The target is an HPr family phosphocarrier protein from Coprococcus catus.

Target sequence: MISAQVTIHTPHGLHLRPAGELAEEALKYRCRVSLAHGDKEISAKSLLGILSLCIRQDTEITVVCDGMDEQEALEGMVQFIEHL

Starting antibody Fv, with heavy (HC) and light (LC) chains each numbered sequentially: VH: DVQLQESGPSLVKPSQTLSLTCSVTGDSITRRSWSWIRKFPGNRLEYMGFVENNGKTDYNPSLKSRISITRDTSKNQYYLDLNSVTTEDTATYYCANRQGDYWGQGTLVTVSA VL: DIVLTQSPATLSVTPGNSVSLSCRASQSVLKFLHWYQQKSHESPRLLIKYATTLVSGIPSRFSGSGSGTDFTLSINSVETEDFGMYFCQQQLKKIPTFGGGTKLEIK

Folding the sequences together gives this model.
């Protein structure tokens, strides 16, 4: 299991469009991919899960990857979020 | 804009506790993870530890028995306590967010008898 | 602990020329390698995050490359304001480590 912190810079946070794009990226990986903020941790493969975090612009979140391709997943997810 | 400012003593005697405050403006400290970093004479940087947005802490193993990082969310401040200091703890101490986008100006702390 | 070895320790350059600074990690840090600049009496300034991502507001003459254990910071056409210390930092582990730094100075 590995993790990294990233900041969400999209103008309206992780609203429907960027949340959907993030979920599609997470689905490329076989391992568990989750997002954590505050006391919540949800699957990054779940659009409804991502929206439930209510992430606003300039909010720090944690990406957690756990499984066989966790290194590739963490790199891919962080790179993807940095370029949303 | 997020701004950070360190405050505390510039001189501490050996065996005492070094206590520093970081005052944060422009954002709530509960939205980010916050860290303490120090630079020794000779330009060596050491990451001391951090407090996450949920209040969990993690510390550099080299310091774990002596270090405490706490916060007061009502004052929008977080703190460094470093116990049992020696002259080897003389350094410039910085507060920063964990991702390194925002830094305080740094405060020199000298440990001397 | 992950040890980061920066080379050279000092790099002398004439303004207008390009330089590359090396950072080598003792084990893979994937792309979780960041570059900082620190001038005398200033706080560190983040230049490059995740090996290759230029931070907003940093001049485009700065670029980063590499992954795993070998990383490079490149400065195209060095300006006089670029002289100072450069540090790499890994942030794959919970507690980051820094390299020993490279001093960029005028030739």
């Amino acid at each position: 299991m590995i993790s990294a912190q990233v900041t969400i810079h999209t103008p309206h946070g992780l609203h429907l469009r960027p949340a959907g794009e993030l979920a599609e990226e997470a689905l490329k990986y076989r391992c568990r991919v989750s997002l954590a903020h505050g006391d919540k941790e949800i699957s990054a493969k779940s659009l409804l899960g991502i929206l439930s975090l209510c992430i606003r612009q300039d909010t720090e979140i944690t990406v957690v990857c756990d499984g066989m391709d966790e290194q590739e997943a963490l790199e891919g997810m962080v790179q993807f979020i940095e370029h949303l | 804009d997020v701004q950070l400012q360190e405050s505390g003593p510039s001189l501490v005697k050996p065996s005492q506790t070094l206590s520093l405050t970081c005052s944060v403006t422009g954002d709530s400290i509960t939205r980010r993870s916050w860290s303490w970093i120090r630079k020794f004479p000779g330009n060596r940087l050491e990451y001391m530890g951090f407090v996450e947005n949920n209040g969990k802490t993690d510390y550099n193993p080299s310091l774990k028995s002596r270090i405490s990082i706490t916060r007061d969310t009502s004052k929008n401040q977080y703190y460094l306590d470093l116990n049992s200091v020696t002259t080897e703890d003389t350094a410039t101490y910085y507060c920063a967010n964990r991702q390194g986008d925002y830094w305080g100006q740094g405060t020199l702390v000298t440990v001397s008898a | 602990d992950i040890v980061l070895t920066q080379s050279p320790a000092t790099l002398s350059v004439t303004p207008g020329n390009s330089v590359s600074l090396s950072c080598r990690a003792s084990q893979s840090v994937l792309k979780f390698l960041h570059w900082y600049q620190q001038k005398s009496h200033e706080s560190p300034r983040l230049l490059i995050k995740y090996a290759t991502t230029l931070v907003s507001g940093i001049p485009s003459r700065f670029s980063g490359s590499g992954s795993g254990t070998d990383f490079t910071l490149s400065i195209n056409s060095v300006e006089t304001e670029d002289f100072g210390m450069y540090f790499c930092q890994q942030q794959l582990k919970k507690i980051p480590t820094f390299g020993g730094g490279t001093k960029l100075e005028i030739k």

All structures and binding effects described here are inferred by computation, not observed.

The first variant pairs HC R32S with HC S33F in CDR-H1. R32 grazes target T7, D58 and E60, while S33 hydrogen-bonds to the strand residue E60 through both backbone and side chain. The modelled interaction gets much weaker, and the starting design remains the incumbent. No reliable pose emerges. Phenylalanine may crowd E60 and cannot replace the serine hydroxyl, though either replacement could be responsible.

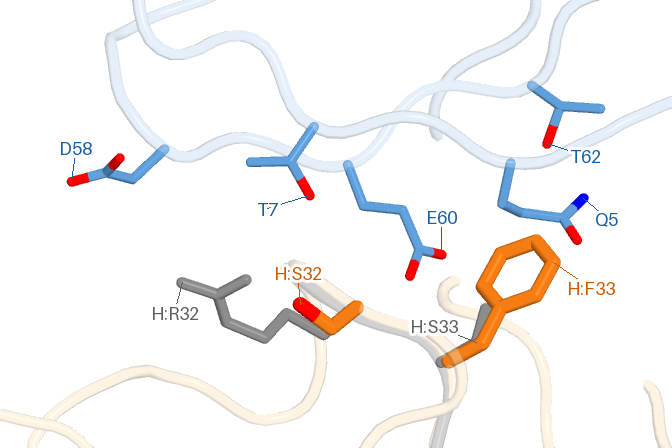
HC R32S and S33F laid onto the earlier pose near target T7, D58 and E60, with old side chains gray, new ones orange and target residues blue. In every panel, a dashed line is a polar contact in that particular model; the discussion ignores those that don't recur across predictions.

LC L30D and LC K49R alter two contacts with a target helix: L30 in CDR-L1 rests against Q71 and E75, and framework K49 forms a salt bridge with E82. Predicted binding is far worse, so neither is kept. The pose is uncertain. Aspartate would bring negative charge toward target E75, a plausible cost that cannot be separated from that of the bulkier arginine.

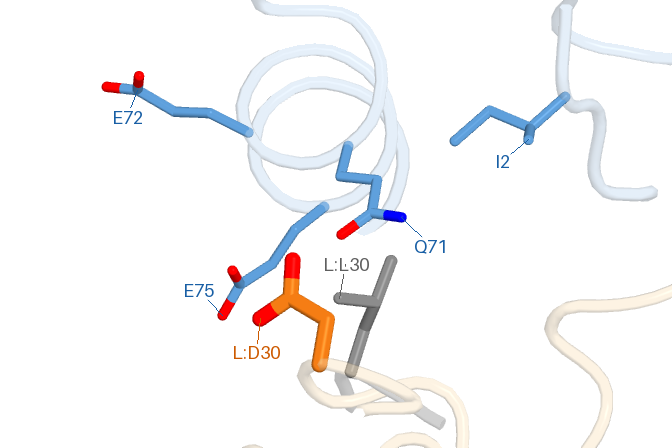
LC L30D beside target Q71 and E75.

The next variant combines HC R32F, HC S33R and LC L92M. S33 bonds to target E60, whereas R32 and the CDR-L3 residue L92 make only glancing contacts, the latter with target S3. The set is predicted to be severely damaging and is dropped. No dependable placement is found. Although arginine complements the charge of E60, it may be too long for a site occupied by serine.

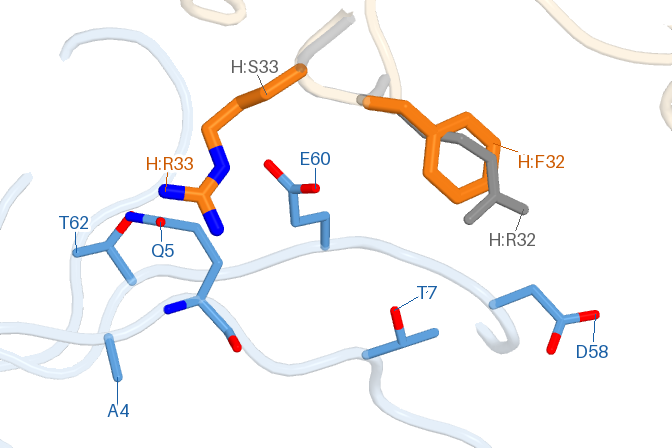
HC R32F and S33R laid onto the earlier pose near target T7, D58 and E60.

HC R31G is tested with LC K31E. HC R31 hydrogen-bonds to target T59 and the Q57 backbone, close to the like-charged R56; LC K31 bonds through its backbone to target E75. The pair is predicted to bind much worse and is discarded. The model finds no clear pose, perhaps because glycine removes side-chain bonds while glutamate repels E75.

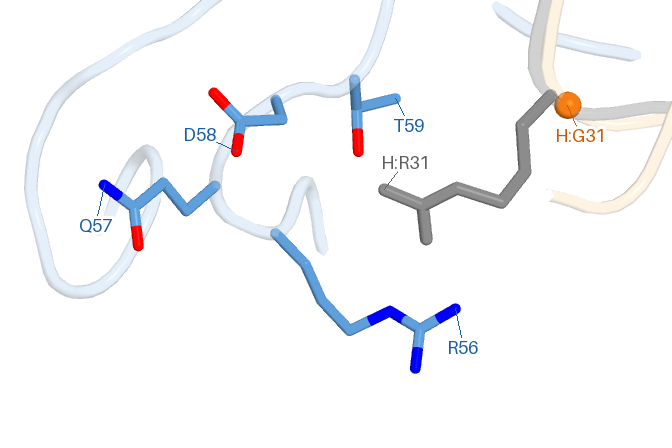
HC R31G laid onto the earlier pose near target R56, Q57 and T59.

HC R32H alone changes the residue that brushes target T7, D58 and E60. The modelled interaction weakens sharply, leaving the incumbent in place. The complex cannot be placed with confidence, and the arginine's sparse contacts do not explain so large a loss.

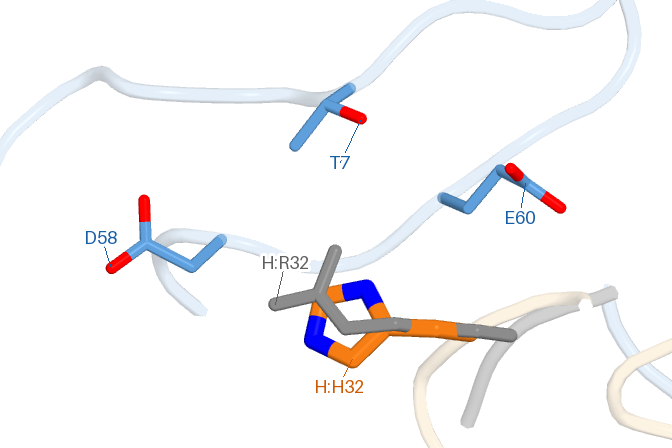
HC R32H near target T7, D58 and E60.

HC N54F and LC L92K replace a CDR-H2 residue lying against target loop residue G38 and the leucine skimming target S3. This variant is predicted to bind worse and is not retained. F54 contacts both target H37 and G38, while K92 has no persistent partner. The wider aromatic contact apparently does not offset the pair's costs, whose source is unclear.

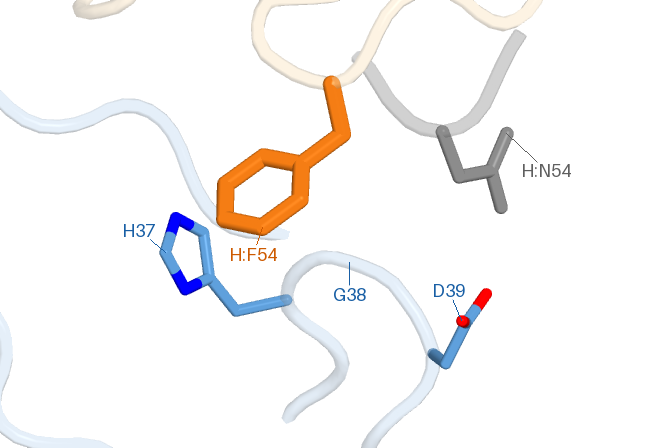
HC N54F beside target H37, G38 and D39.

HC S33T adds a methyl group to the serine bonded to target E60. The replacement is predicted to be tolerated, without a gain, so serine stays. Threonine preserves both hydrogen bonds, probably because it is small and retains a hydroxyl. In CDR-H3, HC Q99 trades its target V6 contact and a T7 hydrogen bond for a bond to the Q5 backbone.

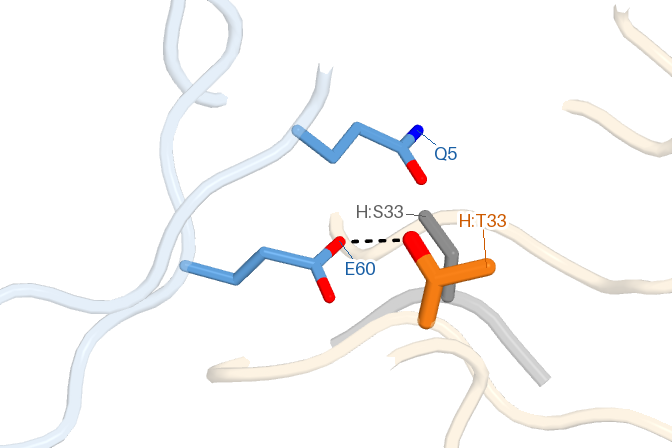
HC S33T near target Q5 and E60.

HC S33D accompanies LC Y50D. Besides the E60-binding serine, this changes a CDR-L2 tyrosine that lies on target V78 and E82 and bonds to the Q5 backbone. Modelled binding falls steeply, and both are rejected. No trustworthy pose results. Each aspartate would face a target glutamate, and the loss of the ring probably compounds that repulsion.

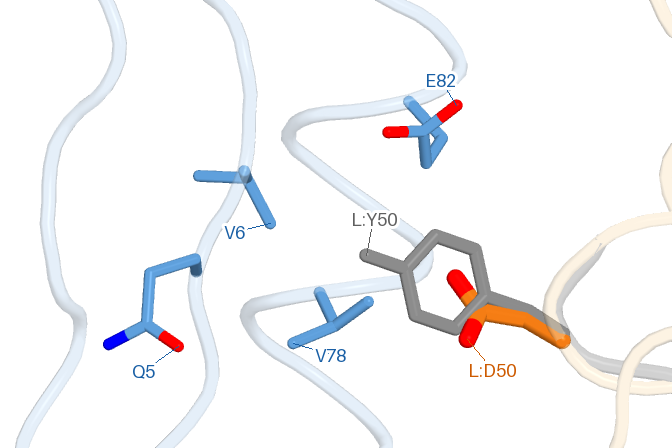
LC Y50D laid onto the earlier pose near target Q5, V78 and E82.

HC R31H and LC L30F put rings in place of the arginine bonded to target Q57 and T59 and the leucine against target Q71 and E75. Together they are predicted to be damaging, and the incumbent stands. The pose is unresolved; the rigid rings may fit less readily, but their separate effects are unknown.

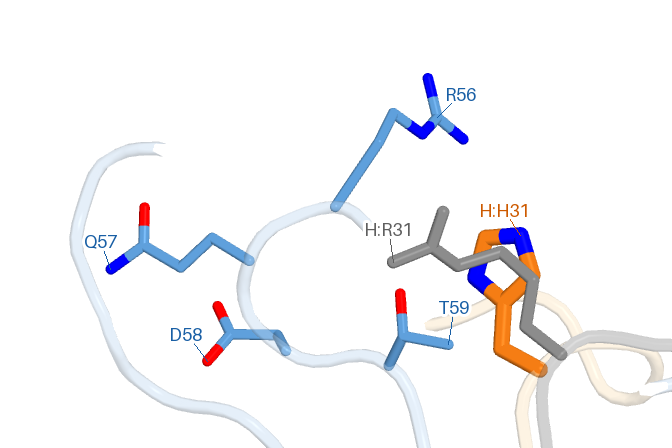
HC R31H near target R56, Q57 and T59.

LC K31I replaces a lysine whose contact with target E75 is a backbone hydrogen bond. The modelled interaction gets much stronger, and this variant becomes the incumbent. I31 packs against E75 and Q79 on the target helix. Lysine formed no salt bridge here, so a compact hydrophobic group covering the aliphatic parts of those side chains seems more useful than positive charge.

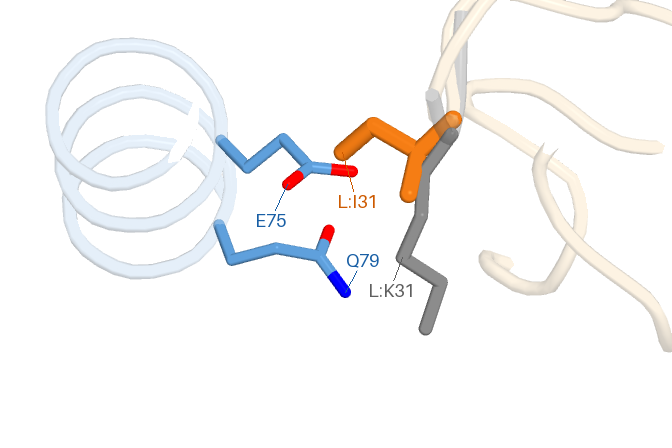
LC K31I beside target E75 and Q79.

LC I31R exchanges the isoleucine on target E75 and Q79 for a long cationic side chain. Binding is predicted to be far worse, so isoleucine is retained. Arginine yields no convincing pose. As with lysine, the result suggests that packing matters more here than charge complementarity.

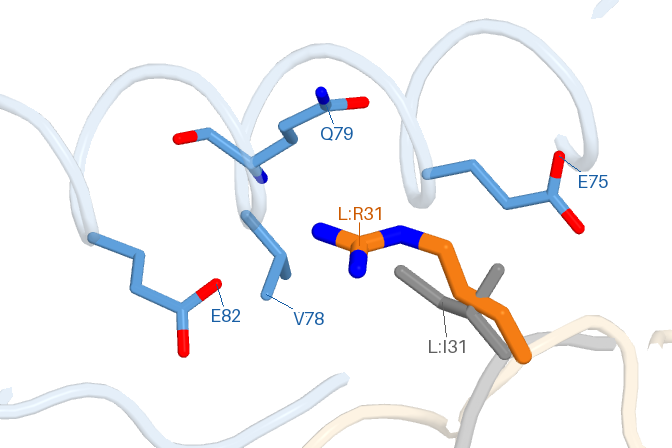
LC I31R near target E75, Q79 and E82.

HC R31Q, HC D101E and LC Y50F are introduced together. In the incumbent, R31 bonds to target residues 57 to 60 but lies near R56; D101 in CDR-H3 has no stable contact; Y50 touches target Q5, V78 and E82. The combination is predicted to be advantageous and is carried forward. Q31 packs against target R56, which gains a salt bridge with HC D27. E101 just reaches target T7 and H9, and F50 keeps the helix contacts without the Q5 bond. HC Q99 loses its bond to the target T7 backbone. Relief of repulsion near R56 may outweigh the lost hydrogen bonds, although no replacement is isolated.

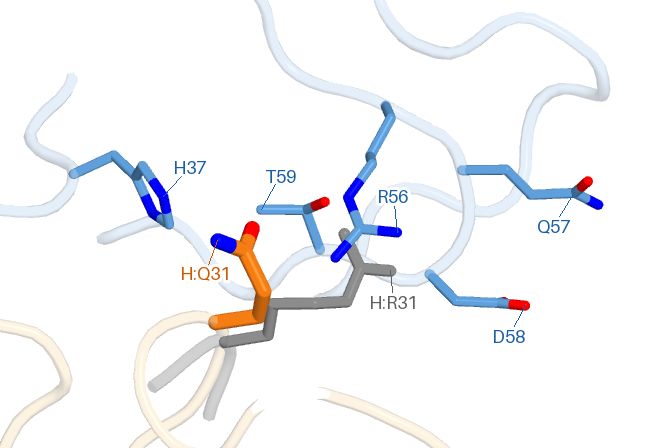
HC R31Q near target R56, Q57 and T59.

The following variant carries HC D27T, HC N54S and LC L92S. D27 pairs with target R56, N54 packs and hydrogen-bonds at target G38, and L92 grazes target S3. Predicted binding is essentially unchanged, and the incumbent is kept. T27 and S92 make no lasting contacts, S54 retains only the packing, and HC R32 settles against target E60. The lost contacts, including the salt bridge, may contribute little or be compensated.

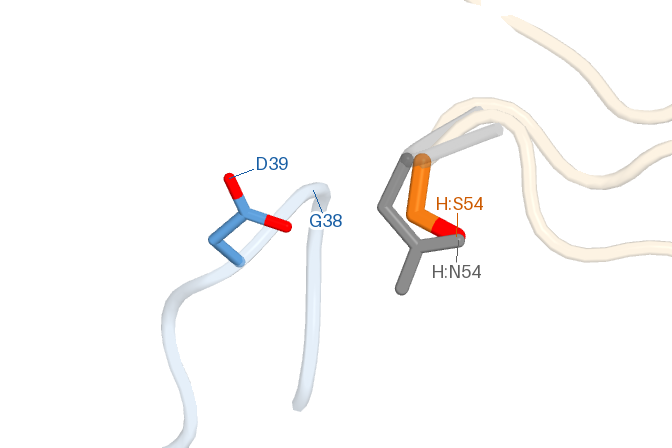
HC N54S beside target G38 and D39.

LC F32Y is paired with LC K49R. F32 sits among target A4, L74 and V78, between strand and helix, and K49 pairs with target E82. The modelled interaction becomes far weaker, and neither is adopted. The pose is again uncertain. A hydroxyl may be poorly accommodated in this hydrophobic patch, but K49R has now appeared in two large predicted losses and could equally be the cause.

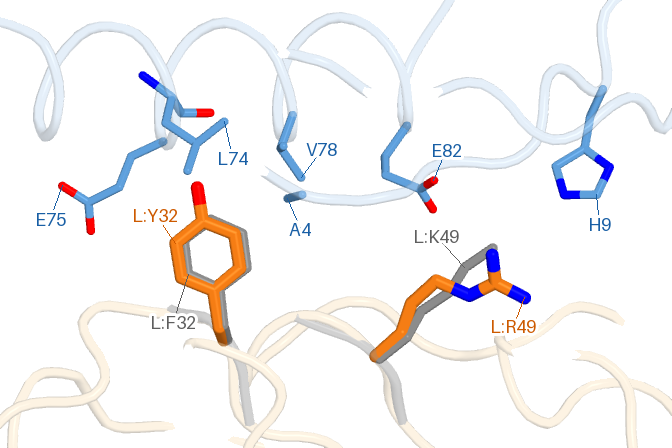
LC F32Y and K49R laid onto the earlier pose near target A4, L74, V78 and E82.

HC R32H returns, now with HC T57A in CDR-H2. In this incumbent, R32 hydrogen-bonds to the target D58 backbone, and T57 has no steady target contact. The variant is predicted to bind better and takes over as incumbent. H32 keeps that bond, adds one to the D58 side chain and packs against D58 and E60, while A57 makes no stable contact. HC E101 packs on target T7, HC Q99 shifts from V6 and T7 toward Q5, and HC D27 approaches the like-charged D58. Since R32H alone was predicted to damage the starting design, any benefit probably depends on the intervening replacements or on T57A.

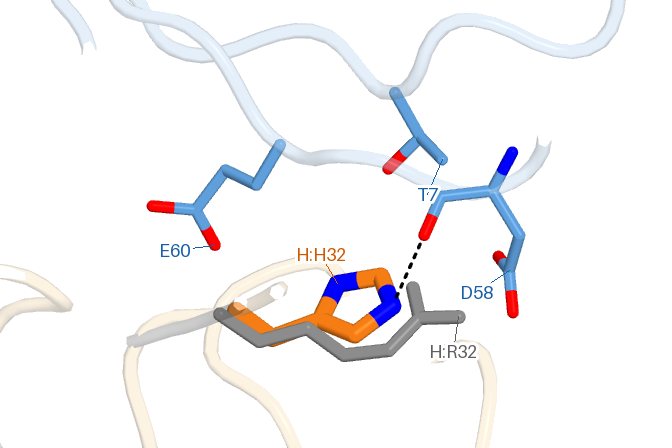
HC R32H near target T7, D58 and E60.

HC H32R and HC Y102H change two residues that both hydrogen-bond to and pack against target D58. The modelled interaction gets weaker, so the incumbent is retained. R32 only packs on target E60, and H102 in CDR-H3 loses steady contact. HC D27 and E101 no longer lie near D58, but this charge relief seems insufficient to repay the lost bonds and packing.

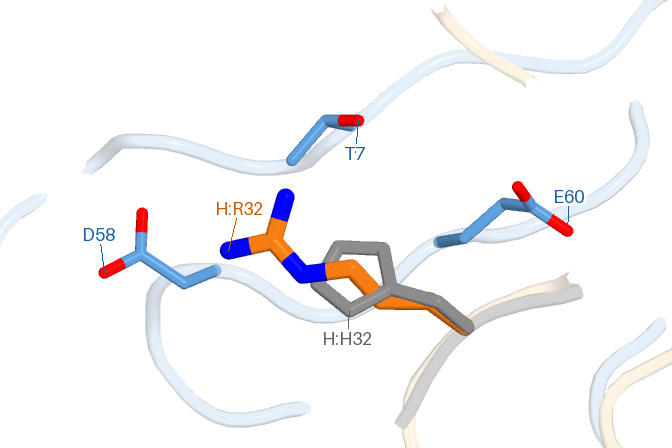
HC H32R near target T7, D58 and E60.

The best design overall carries HC R31Q, R32H, T57A and D101E with LC K31I and Y50F. It is predicted to bind far better than the starting design, with a confidently modelled interface.

Final sequence: VH: DVQLQESGPSLVKPSQTLSLTCSVTGDSITQHSWSWIRKFPGNRLEYMGFVENNGKADYNPSLKSRISITRDTSKNQYYLDLNSVTTEDTATYYCANRQGEYWGQGTLVTVSA VL: DIVLTQSPATLSVTPGNSVSLSCRASQSVLIFLHWYQQKSHESPRLLIKFATTLVSGIPSRFSGSGSGTDFTLSINSVETEDFGMYFCQQQLKKIPTFGGGTKLEIK

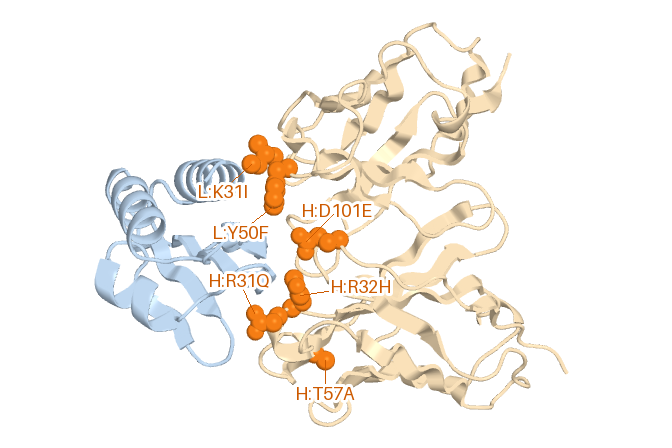
The final complex, with the target pale blue, the binder pale orange and side chains differing from the start shown as orange spheres.

Against this target, the predictions favor hydrophobic packing along the helix and hydrogen bonding along the strands. LC L30, I31, F32 and F50 cover the helix from target Q71 to E82, with LC K49 supplying a salt bridge to E82. Isoleucine at LC 31 is the clearest individual gain. On the strands, the predictions favor a small hydroxyl residue at HC 33 for target E60 and, in the final background, hydrogen-bonding rings at HC 32 and 102 for D58. Neutral HC Q31 sits beside target R56, while HC R98, Q99 and E101 engage Q5, T7 and H9. Long cationic side chains at LC 31 are best avoided. On the less direct evidence of combined replacements, so are bulky residues at HC 33, acidic residues facing target E60, E75 or E82, and the pairing of tyrosine at LC 32 with arginine at LC 49.